# Designing a minibinder for ribosomal protein L22e

The target is ribosomal protein L22e from Opisthokonta.

Target sequence: MEKTEENLRTYTVNFASQVKDGLITPEDVISYLQSKMKVKNCLKIAAREISFKDNASAIDIVSKEGNIKKRNMKLYLKRYLRTKSLSNFIKVSGDNKDGFSFVYINAVDDAEE

Starting minibinder: SSPLGAAVIAALQRLMRRALRRGARSSPEEIRRIMRDMIEYVEELLENPELTDEDKEVIIVLLRAFNRIMEMILERAERRERQQ

Predicted complex (target, then binder):
Amino acid sequence: MEKTEENLRTYTVNFASQVKDGLITPEDVISYLQSKMKVKNCLKIAAREISFKDNASAIDIVSKEGNIKKRNMKLYLKRYLRTKSLSNFIKVSGDNKDGFSFVYINAVDDAEE
Amino acid sequence: SSPLGAAVIAALQRLMRRALRRGARSSPEEIRRIMRDMIEYVEELLENPELTDEDKEVIIVLLRAFNRIMEMILERAERRERQQ
Repeated sequence: MEKTEENLRTYTVNFASQVKDGLITPEDVISYLQSKMKVKNCLKIAAREISFKDNASAIDIVSKEGNIKKRNMKLYLKRYLRTKSLSNFIKVSGDNKDGFSFVYINAVDDAEE
Repeated sequence: SSPLGAAVIAALQRLMRRALRRGARSSPEEIRRIMRDMIEYVEELLENPELTDEDKEVIIVLLRAFNRIMEMILERAERRERQQ
């Protein structure tokens, strides 16, 4: 299926450290997102409208502009970490564009009770 | 996972959070002790036959993440001592 280039938005999620440490694989992240992400409150539409690219230590998430708000993308990623029991050790850091990174907590500044 | 497994995993996460906080303000020797004690505790948990294989896999992943962060804490503490 040929996709138009107009109005596409790409989110990038980097987790190179967690791949190196054997905690996360791109395949597992993509599988989770495919099972949970919705477009127009519909999983079937999301399956058709969202493309994933496995970049070994990162992934790209491509869809039409407006299908996935950056805020909601961050929530999906936080939920992924929670389902893997990693949310106490790894946080989601977003940049001022469309990039995200999984980052280990800073135990001096970020350690919790 | 079983109700027992969920409770064990939750308690382990709480212990690990407390250990990370303690380690952040500890000497390198104390940090190494915290790491050894956690490994020993987890080894005992993994011997519990009432835990499912699925529960044990989660526990192993938690220990791996904990150790990685404690290694970062340890490296930072060792740098502090060299600068004194």

All structures and binding effects here are computed estimates that only experiments could confirm.

## Where helices 1 and 3 meet the target

Step 1 makes the change Val61→Phe in the binder's helix 3, where valine just grazes the target's Leu23 and Leu86. The variant is predicted to bind much worse and is set aside. It has no reliable docked position, so the reason is uncertain, but the ring may be too bulky for this spot.

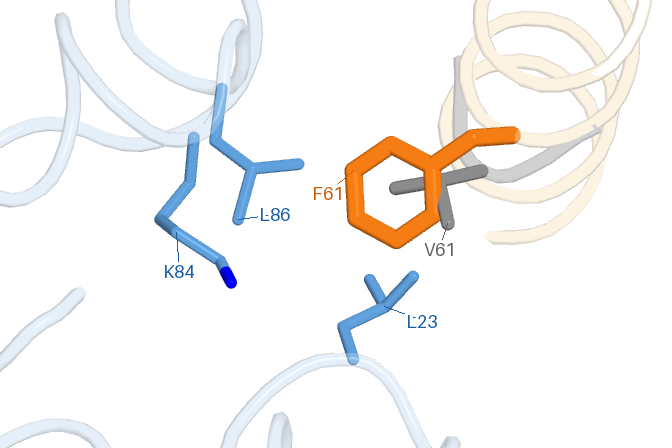
Val61→Phe beside the target's Leu23, Lys84 and Leu86, with the old side chain gray, the new one orange and target residues blue. The close-ups each come from a single predicted structure, whose polar contacts are dashed; the discussion ignores those that don't recur across predictions.

Step 2 tries Arg21→Glu in helix 1, replacing an arginine that rests against the target's Ala111. The change is predicted to be harmful and is dropped. Glutamate finds no lasting partner, and the binder's Arg17 leaves the target's Asn88. This end of the target is rich in acidic residues, which probably repel another negative charge.

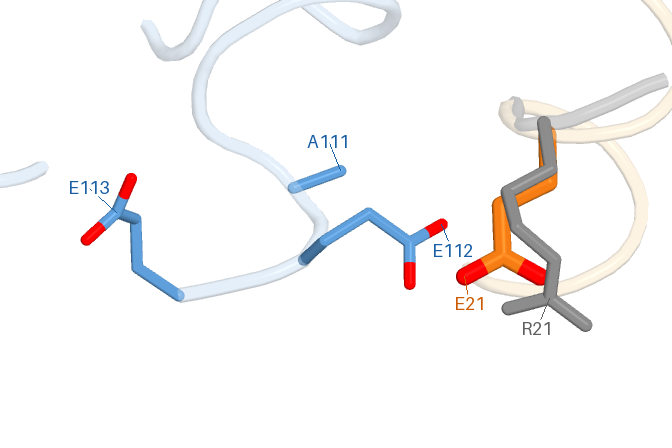
Arg21→Glu with the target's Ala111, Glu112 and Glu113.

Step 3 combines Arg17→Asn in helix 1 with Met72→Ile in helix 3. The old side chains lie against the target's Asn88 and Tyr104, respectively. The pair comes out far behind in the prediction and is discarded. No trustworthy complex emerges. Both replacements have less reach and suit a helix less well, but their effects cannot be separated.

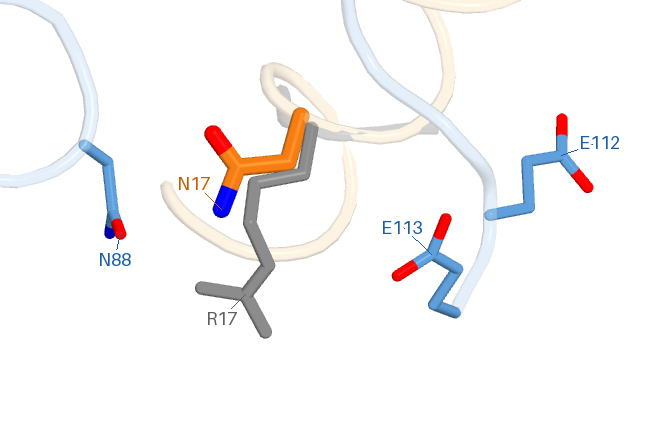
Arg17→Asn with the target's Asn88, Glu112 and Glu113.

Step 4 makes Met72→Phe alone, at the methionine that touches the target's Tyr104. This is expected to reduce affinity, so methionine stays. Phenylalanine meets the same tyrosine, leaving the contacts with little to explain. Perhaps a flexible chain fits against that ring better than a rigid side chain does.

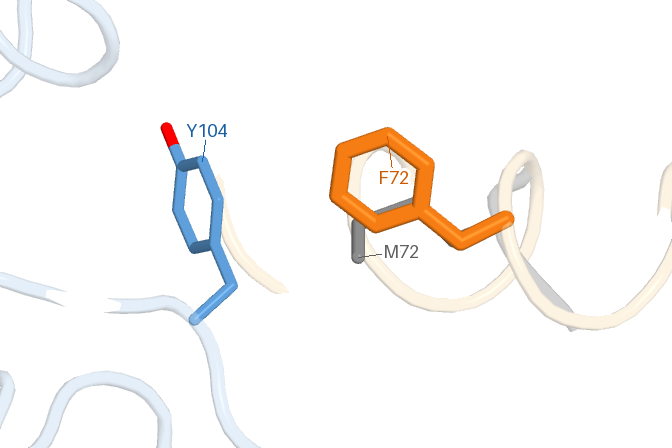
Met72→Phe next to the target's Tyr104.

Step 5 pairs Gln13→Asn with Val61→Phe. The glutamine, in helix 1, hydrogen-bonds to the backbone of the target's Ser85, while the valine brushes the target's Leu23 and Leu86. Predicted binding is much worse, and neither change is kept. The binder's placement becomes uncertain, as it does with Phe61 alone, so this step says little about asparagine.

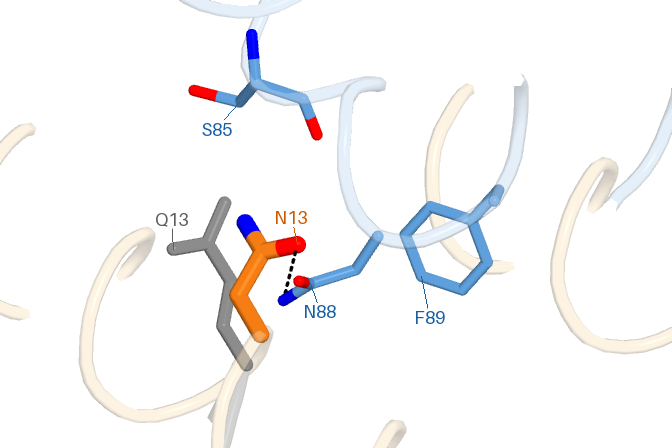
Gln13→Asn with the target's Ser85, Asn88 and Phe89.

Step 6 brings together Leu20→Ile in helix 1 and Val61→Tyr. The leucine packs against the target's Phe89, and the valine sits at the edge of the target's Leu23 and Leu86. The combination is predicted to be very harmful and is left behind. Again there is no dependable docking. By analogy with step 1, the ring at position 61 is the likelier cause, although neither change is isolated.

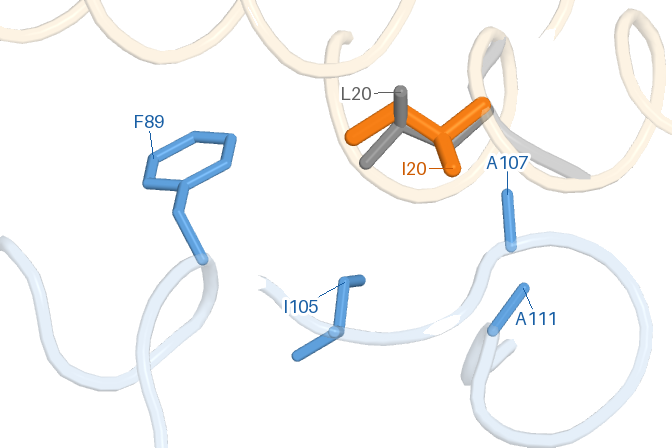
Leu20→Ile, laid onto the earlier design's pose, with the target's Phe89, Ile105, Ala107 and Ala111.

## The two ends of the helix 1 contact

In step 7, Arg21→His replaces the arginine lying against the target's Ala111. The change is predicted to be harmless, with no clear gain, and is not adopted. Histidine hydrogen-bonds to the backbone of the target's Ala107, and the binder's Ala24 picks up the target's Val108. These contacts may simply offset what arginine provides.

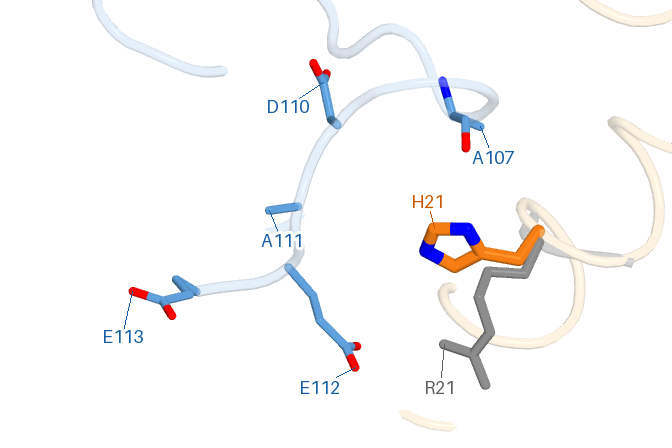
Arg21→His with the target's Ala107, Asp110, Ala111, Glu112 and Glu113.

Step 8 tests Gln13→Met, at the side chain that hydrogen-bonds to the target's Ser85 backbone. It is expected to reduce affinity sharply, and glutamine remains. The variant cannot be placed on the target with confidence. Methionine is similar in length but has no amide, which suggests that hydrogen bonding matters here.

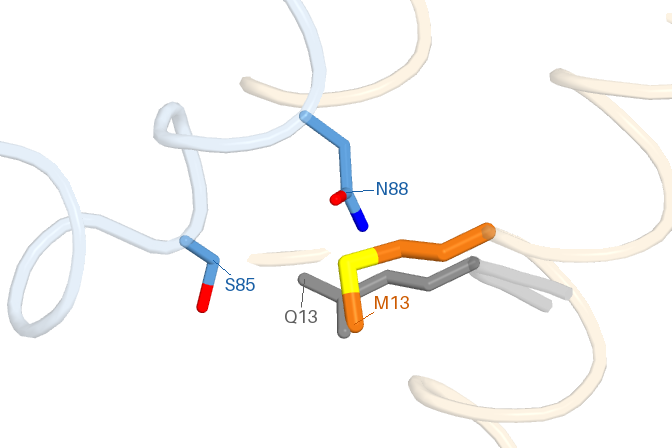
Gln13→Met near the target's Ser85 and Asn88.

Step 9 makes Arg21→Tyr, again exchanging the arginine that touches the target's Ala111. This variant is predicted to bind better and becomes the working design. Tyrosine packs against the target's Ala107 and Asp110 and hydrogen-bonds to that aspartate. The binder's Ala24 and Ile73 now meet the target's Val108, and the binder's Arg76 hydrogen-bonds to the target's Asn106. Lost are the contacts of the binder's Arg17 and Ile73 with the target's Asn88 and Ala107, respectively. Tyrosine probably suits this mixed surface because it offers a broad ring tipped with a hydrogen-bond donor.

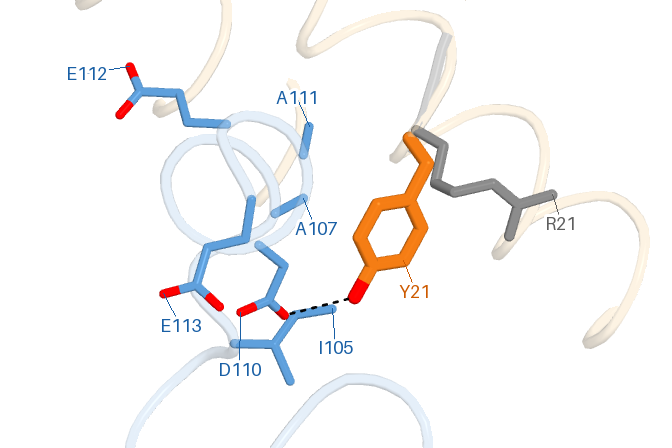
Arg21→Tyr with the target's Ile105, Ala107, Asp110, Ala111, Glu112 and Glu113.

## The patch around the target's Phe89

Step 10 makes two changes in helix 3, Val61→Ile and Ala65→Val. In the working design, the valine touches the target's Leu86, and the alanine touches its Leu23 and Phe89. The pair comes out ahead in the prediction, and both are carried forward. Ile61 only skims the target's Gly22, Leu23 and Leu86, whereas Val65 keeps alanine's partners and adds the target's Leu86, Ile90 and Tyr104. The binder's Gln13 also reaches the target's Phe89. Better filling of a hydrophobic hollow is a plausible reason, though the credit belongs to the pair.

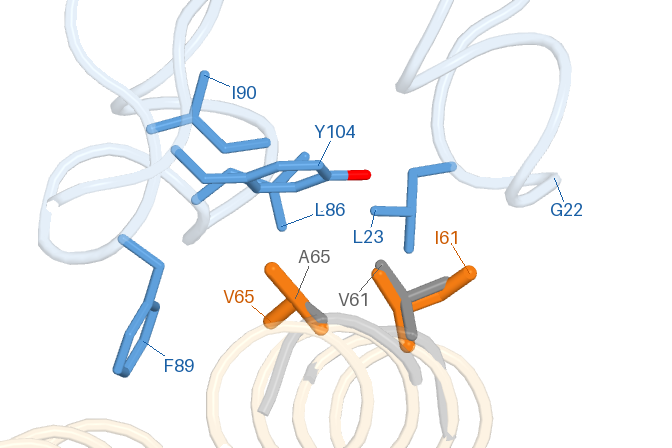
Ala65→Val and Val61→Ile with the target's Gly22, Leu23, Leu86, Phe89, Ile90 and Tyr104.

Step 11 joins Leu20→Ile to Arg80→Pro. The leucine lies against the target's Phe89, while the arginine, in a binder loop, has no persistent target contact. Together they are expected to enhance affinity, and both enter the working design. Ile20 touches the target's Phe89 and Ile105, and the binder's Arg17 gains a hydrogen bond to the target's Asn88 backbone. Pro80 makes no steady contact. The gain could come from isoleucine's branched shape, from a stiffer loop, or from both. It also supports blaming Tyr61 in step 6.

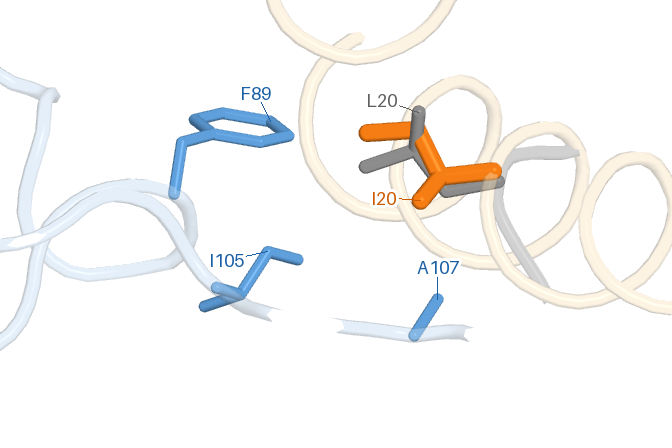
Leu20→Ile with the target's Phe89, Ile105 and Ala107.

Step 12 changes neighbors in helix 1, Ile20→Thr and Tyr21→Met. The isoleucine contacts the target's Phe89 and Ile105. The tyrosine covers the target's Ile105, Ala107 and Asp110 and hydrogen-bonds to the last. The variant is predicted to bind far worse and is dropped. Each new side chain merely grazes the target's Ala107. The binder's Gln13 and Arg17 lose their hydrogen bonds to the target's Asn88, with Gln13 returning to the Ser85 backbone. Losing nonpolar cover and polar anchors together probably loosens this helix.

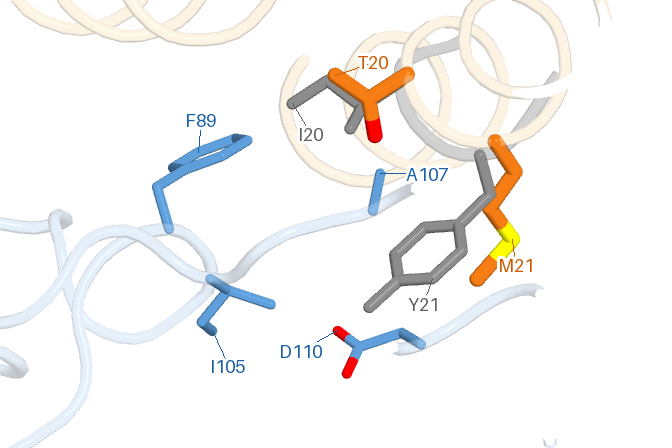
Tyr21→Met and Ile20→Thr with the target's Phe89, Ile105, Ala107 and Asp110.

Step 13 tries Gln13→Leu with Arg25→Val, both in helix 1. The glutamine hydrogen-bonds to the target's Asn88 and touches its Phe89, while the arginine has no regular partner on the target. The changes are predicted to be strongly harmful and are not kept. Leu13 packs against the target's Ser85, Leu86 and Phe89, and Val25 stays unengaged. Elsewhere, the binder's Ala24 and Leu62 lose the target's Val108 and Ser85, while its Leu62 and Val65 gain the target's Leu23 and Asp21. As in step 8, the missing amide may be responsible, although valine could also weaken the helix.

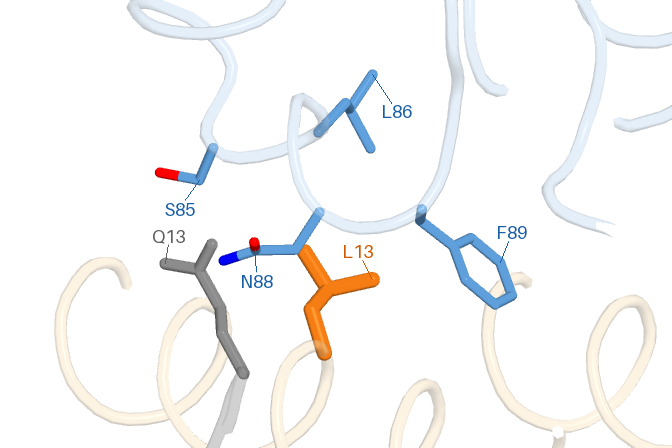
Gln13→Leu with the target's Ser85, Leu86, Asn88 and Phe89.

## The binder's loop and helical faces

Step 14 makes Glu81→Ala at a loop residue with no sustained target contact. Predicted binding is about the same, and the working design keeps glutamate. Alanine has no steady partner either, so this position probably matters little to the interface.

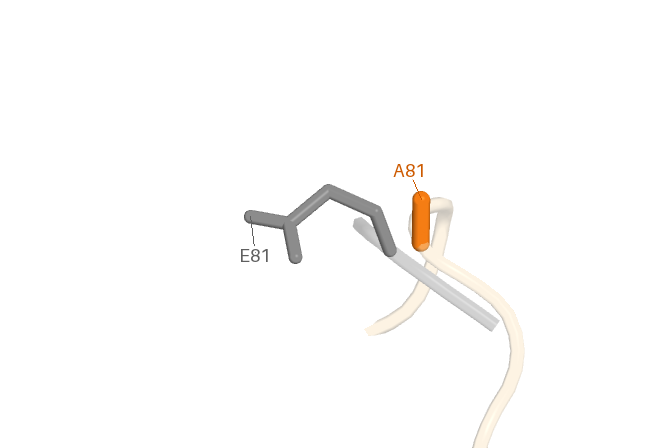
Glu81→Ala, with no target residue close enough to be drawn.

Step 15 introduces Tyr21→Leu and Ala24→Leu in helix 1. The tyrosine spans the target's Ile105, Ala107 and Asp110, hydrogen bond included, and the alanine nestles against the target's Ala107 and Val108. The variant falls well behind in the prediction and is discarded. Leu21 holds no steady contact, and Leu24 retains only the target's Ala107. The binder's Ile20 and Arg76 lose the target's Ile105 and Val108, respectively, although its Arg17 gains the target's Phe89. Leucine cannot reproduce tyrosine's hydrogen bond, and extra bulk at position 24 may push the helix away.

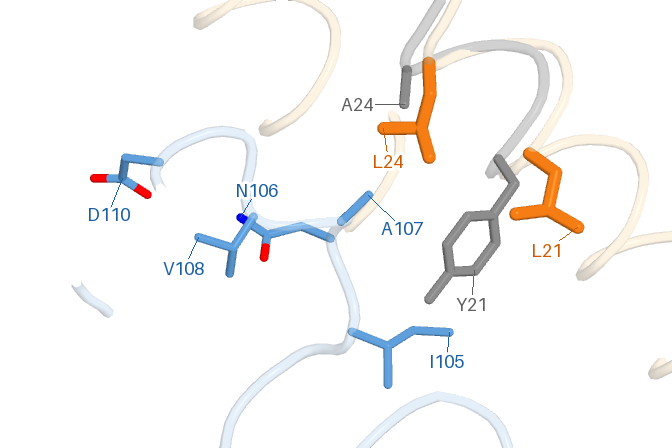
Tyr21→Leu and Ala24→Leu with the target's Ile105, Asn106, Ala107, Val108 and Asp110.

Step 16 tests Met16→Leu, where helix 1 presses on the target's Phe89. It is expected to leave affinity essentially unchanged, and methionine is retained. Leucine touches the same ring, suggesting that either of these similarly sized nonpolar side chains will serve.

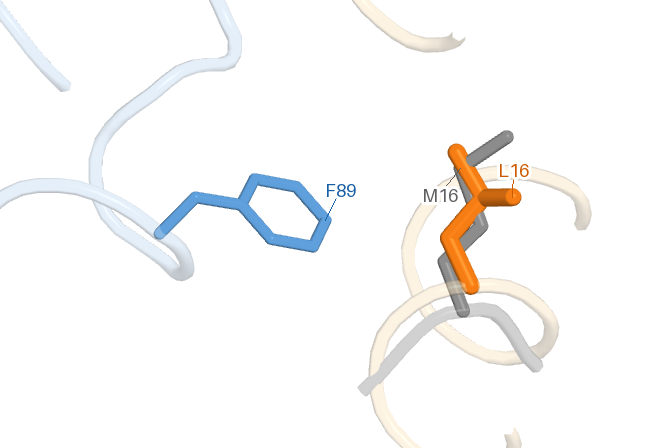
Met16→Leu against the target's Phe89.

Step 17 combines Arg17→Met with Val65→Ala. The arginine hydrogen-bonds to the target's Asn88 backbone but sits close to the target's Lys91, another positive charge. The valine contacts the target's Leu23, Leu86, Phe89, Ile90 and Tyr104. The pair comes out level in the prediction, so the working design stands. Met17 packs against the target's Asn88, Phe89 and Ile105, while Ala65 keeps only Phe89. The binder's Ile61 gains the target's Leu86, and contact with the target's Ile105 passes from the binder's Ile20 to its Ile69. New packing and relief of charge repulsion may balance the losses, but neither change is tested alone.

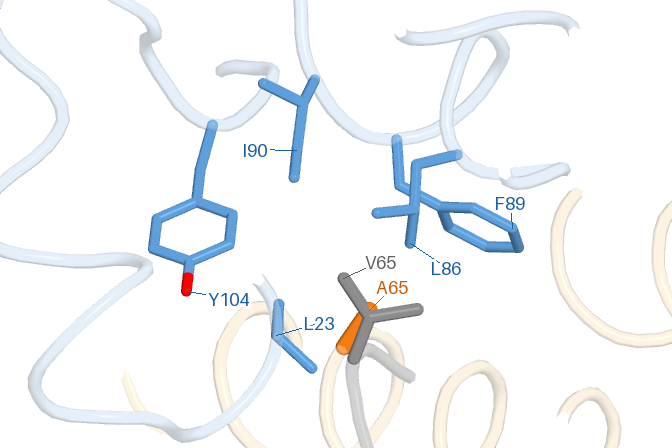
Val65→Ala with the target's Leu23, Leu86, Phe89, Ile90 and Tyr104.

## What this target wants from a binder

The best design overall comes from step 11 and carries Leu20→Ile, Arg21→Tyr, Val61→Ile, Ala65→Val and Arg80→Pro. It is predicted to bind much better than the starting design, with a confidently modelled interface.

Final sequence: SSPLGAAVIAALQRLMRRAIYRGARSSPEEIRRIMRDMIEYVEELLENPELTDEDKEVIIILLRVFNRIMEMILERAERPERQQ

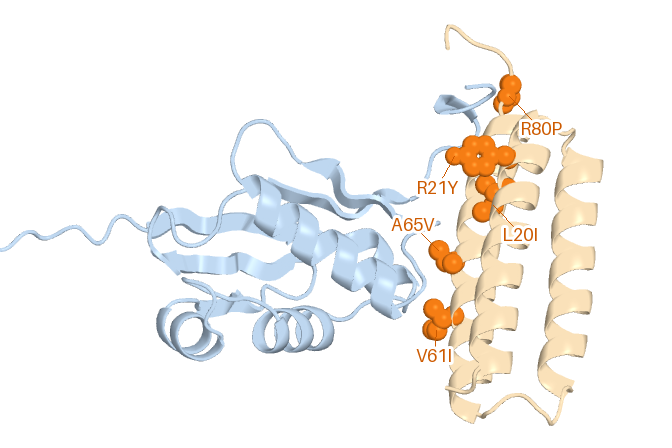
The final complex, with the target pale blue, the binder pale orange and side chains that differ from the start as orange spheres.

The predictions favor compact nonpolar side chains over the target's Phe89, Tyr104 and their neighbors. The binder supplies these through Met16, Ile20, Leu62, Val65, Ile69 and Met72, with leucine also acceptable at position 16. Its Ala24 and Ile73 extend the packing to the target's Val108.

Around this core, the predictions favor specific polar partners. The clearest are tyrosine at binder position 21, which packs and hydrogen-bonds at the target's Asp110, and glutamine at position 13, bonding to the target's Asn88. Arginines in helix 3 also border the modelled interface, though no step tests them: Arg64 bonds to the target's Gly22 backbone, and Arg68 and Arg76 form salt bridges with the target's Asp21 and Asp109.

In the binder, the predictions argue against aromatic rings at position 61, phenylalanine at 72, glutamate at 21 and nonpolar replacements for Gln13. On the evidence of paired changes only, they also discourage a polar residue at 20, extra bulk at 24 and trading Tyr21 for a purely nonpolar side chain.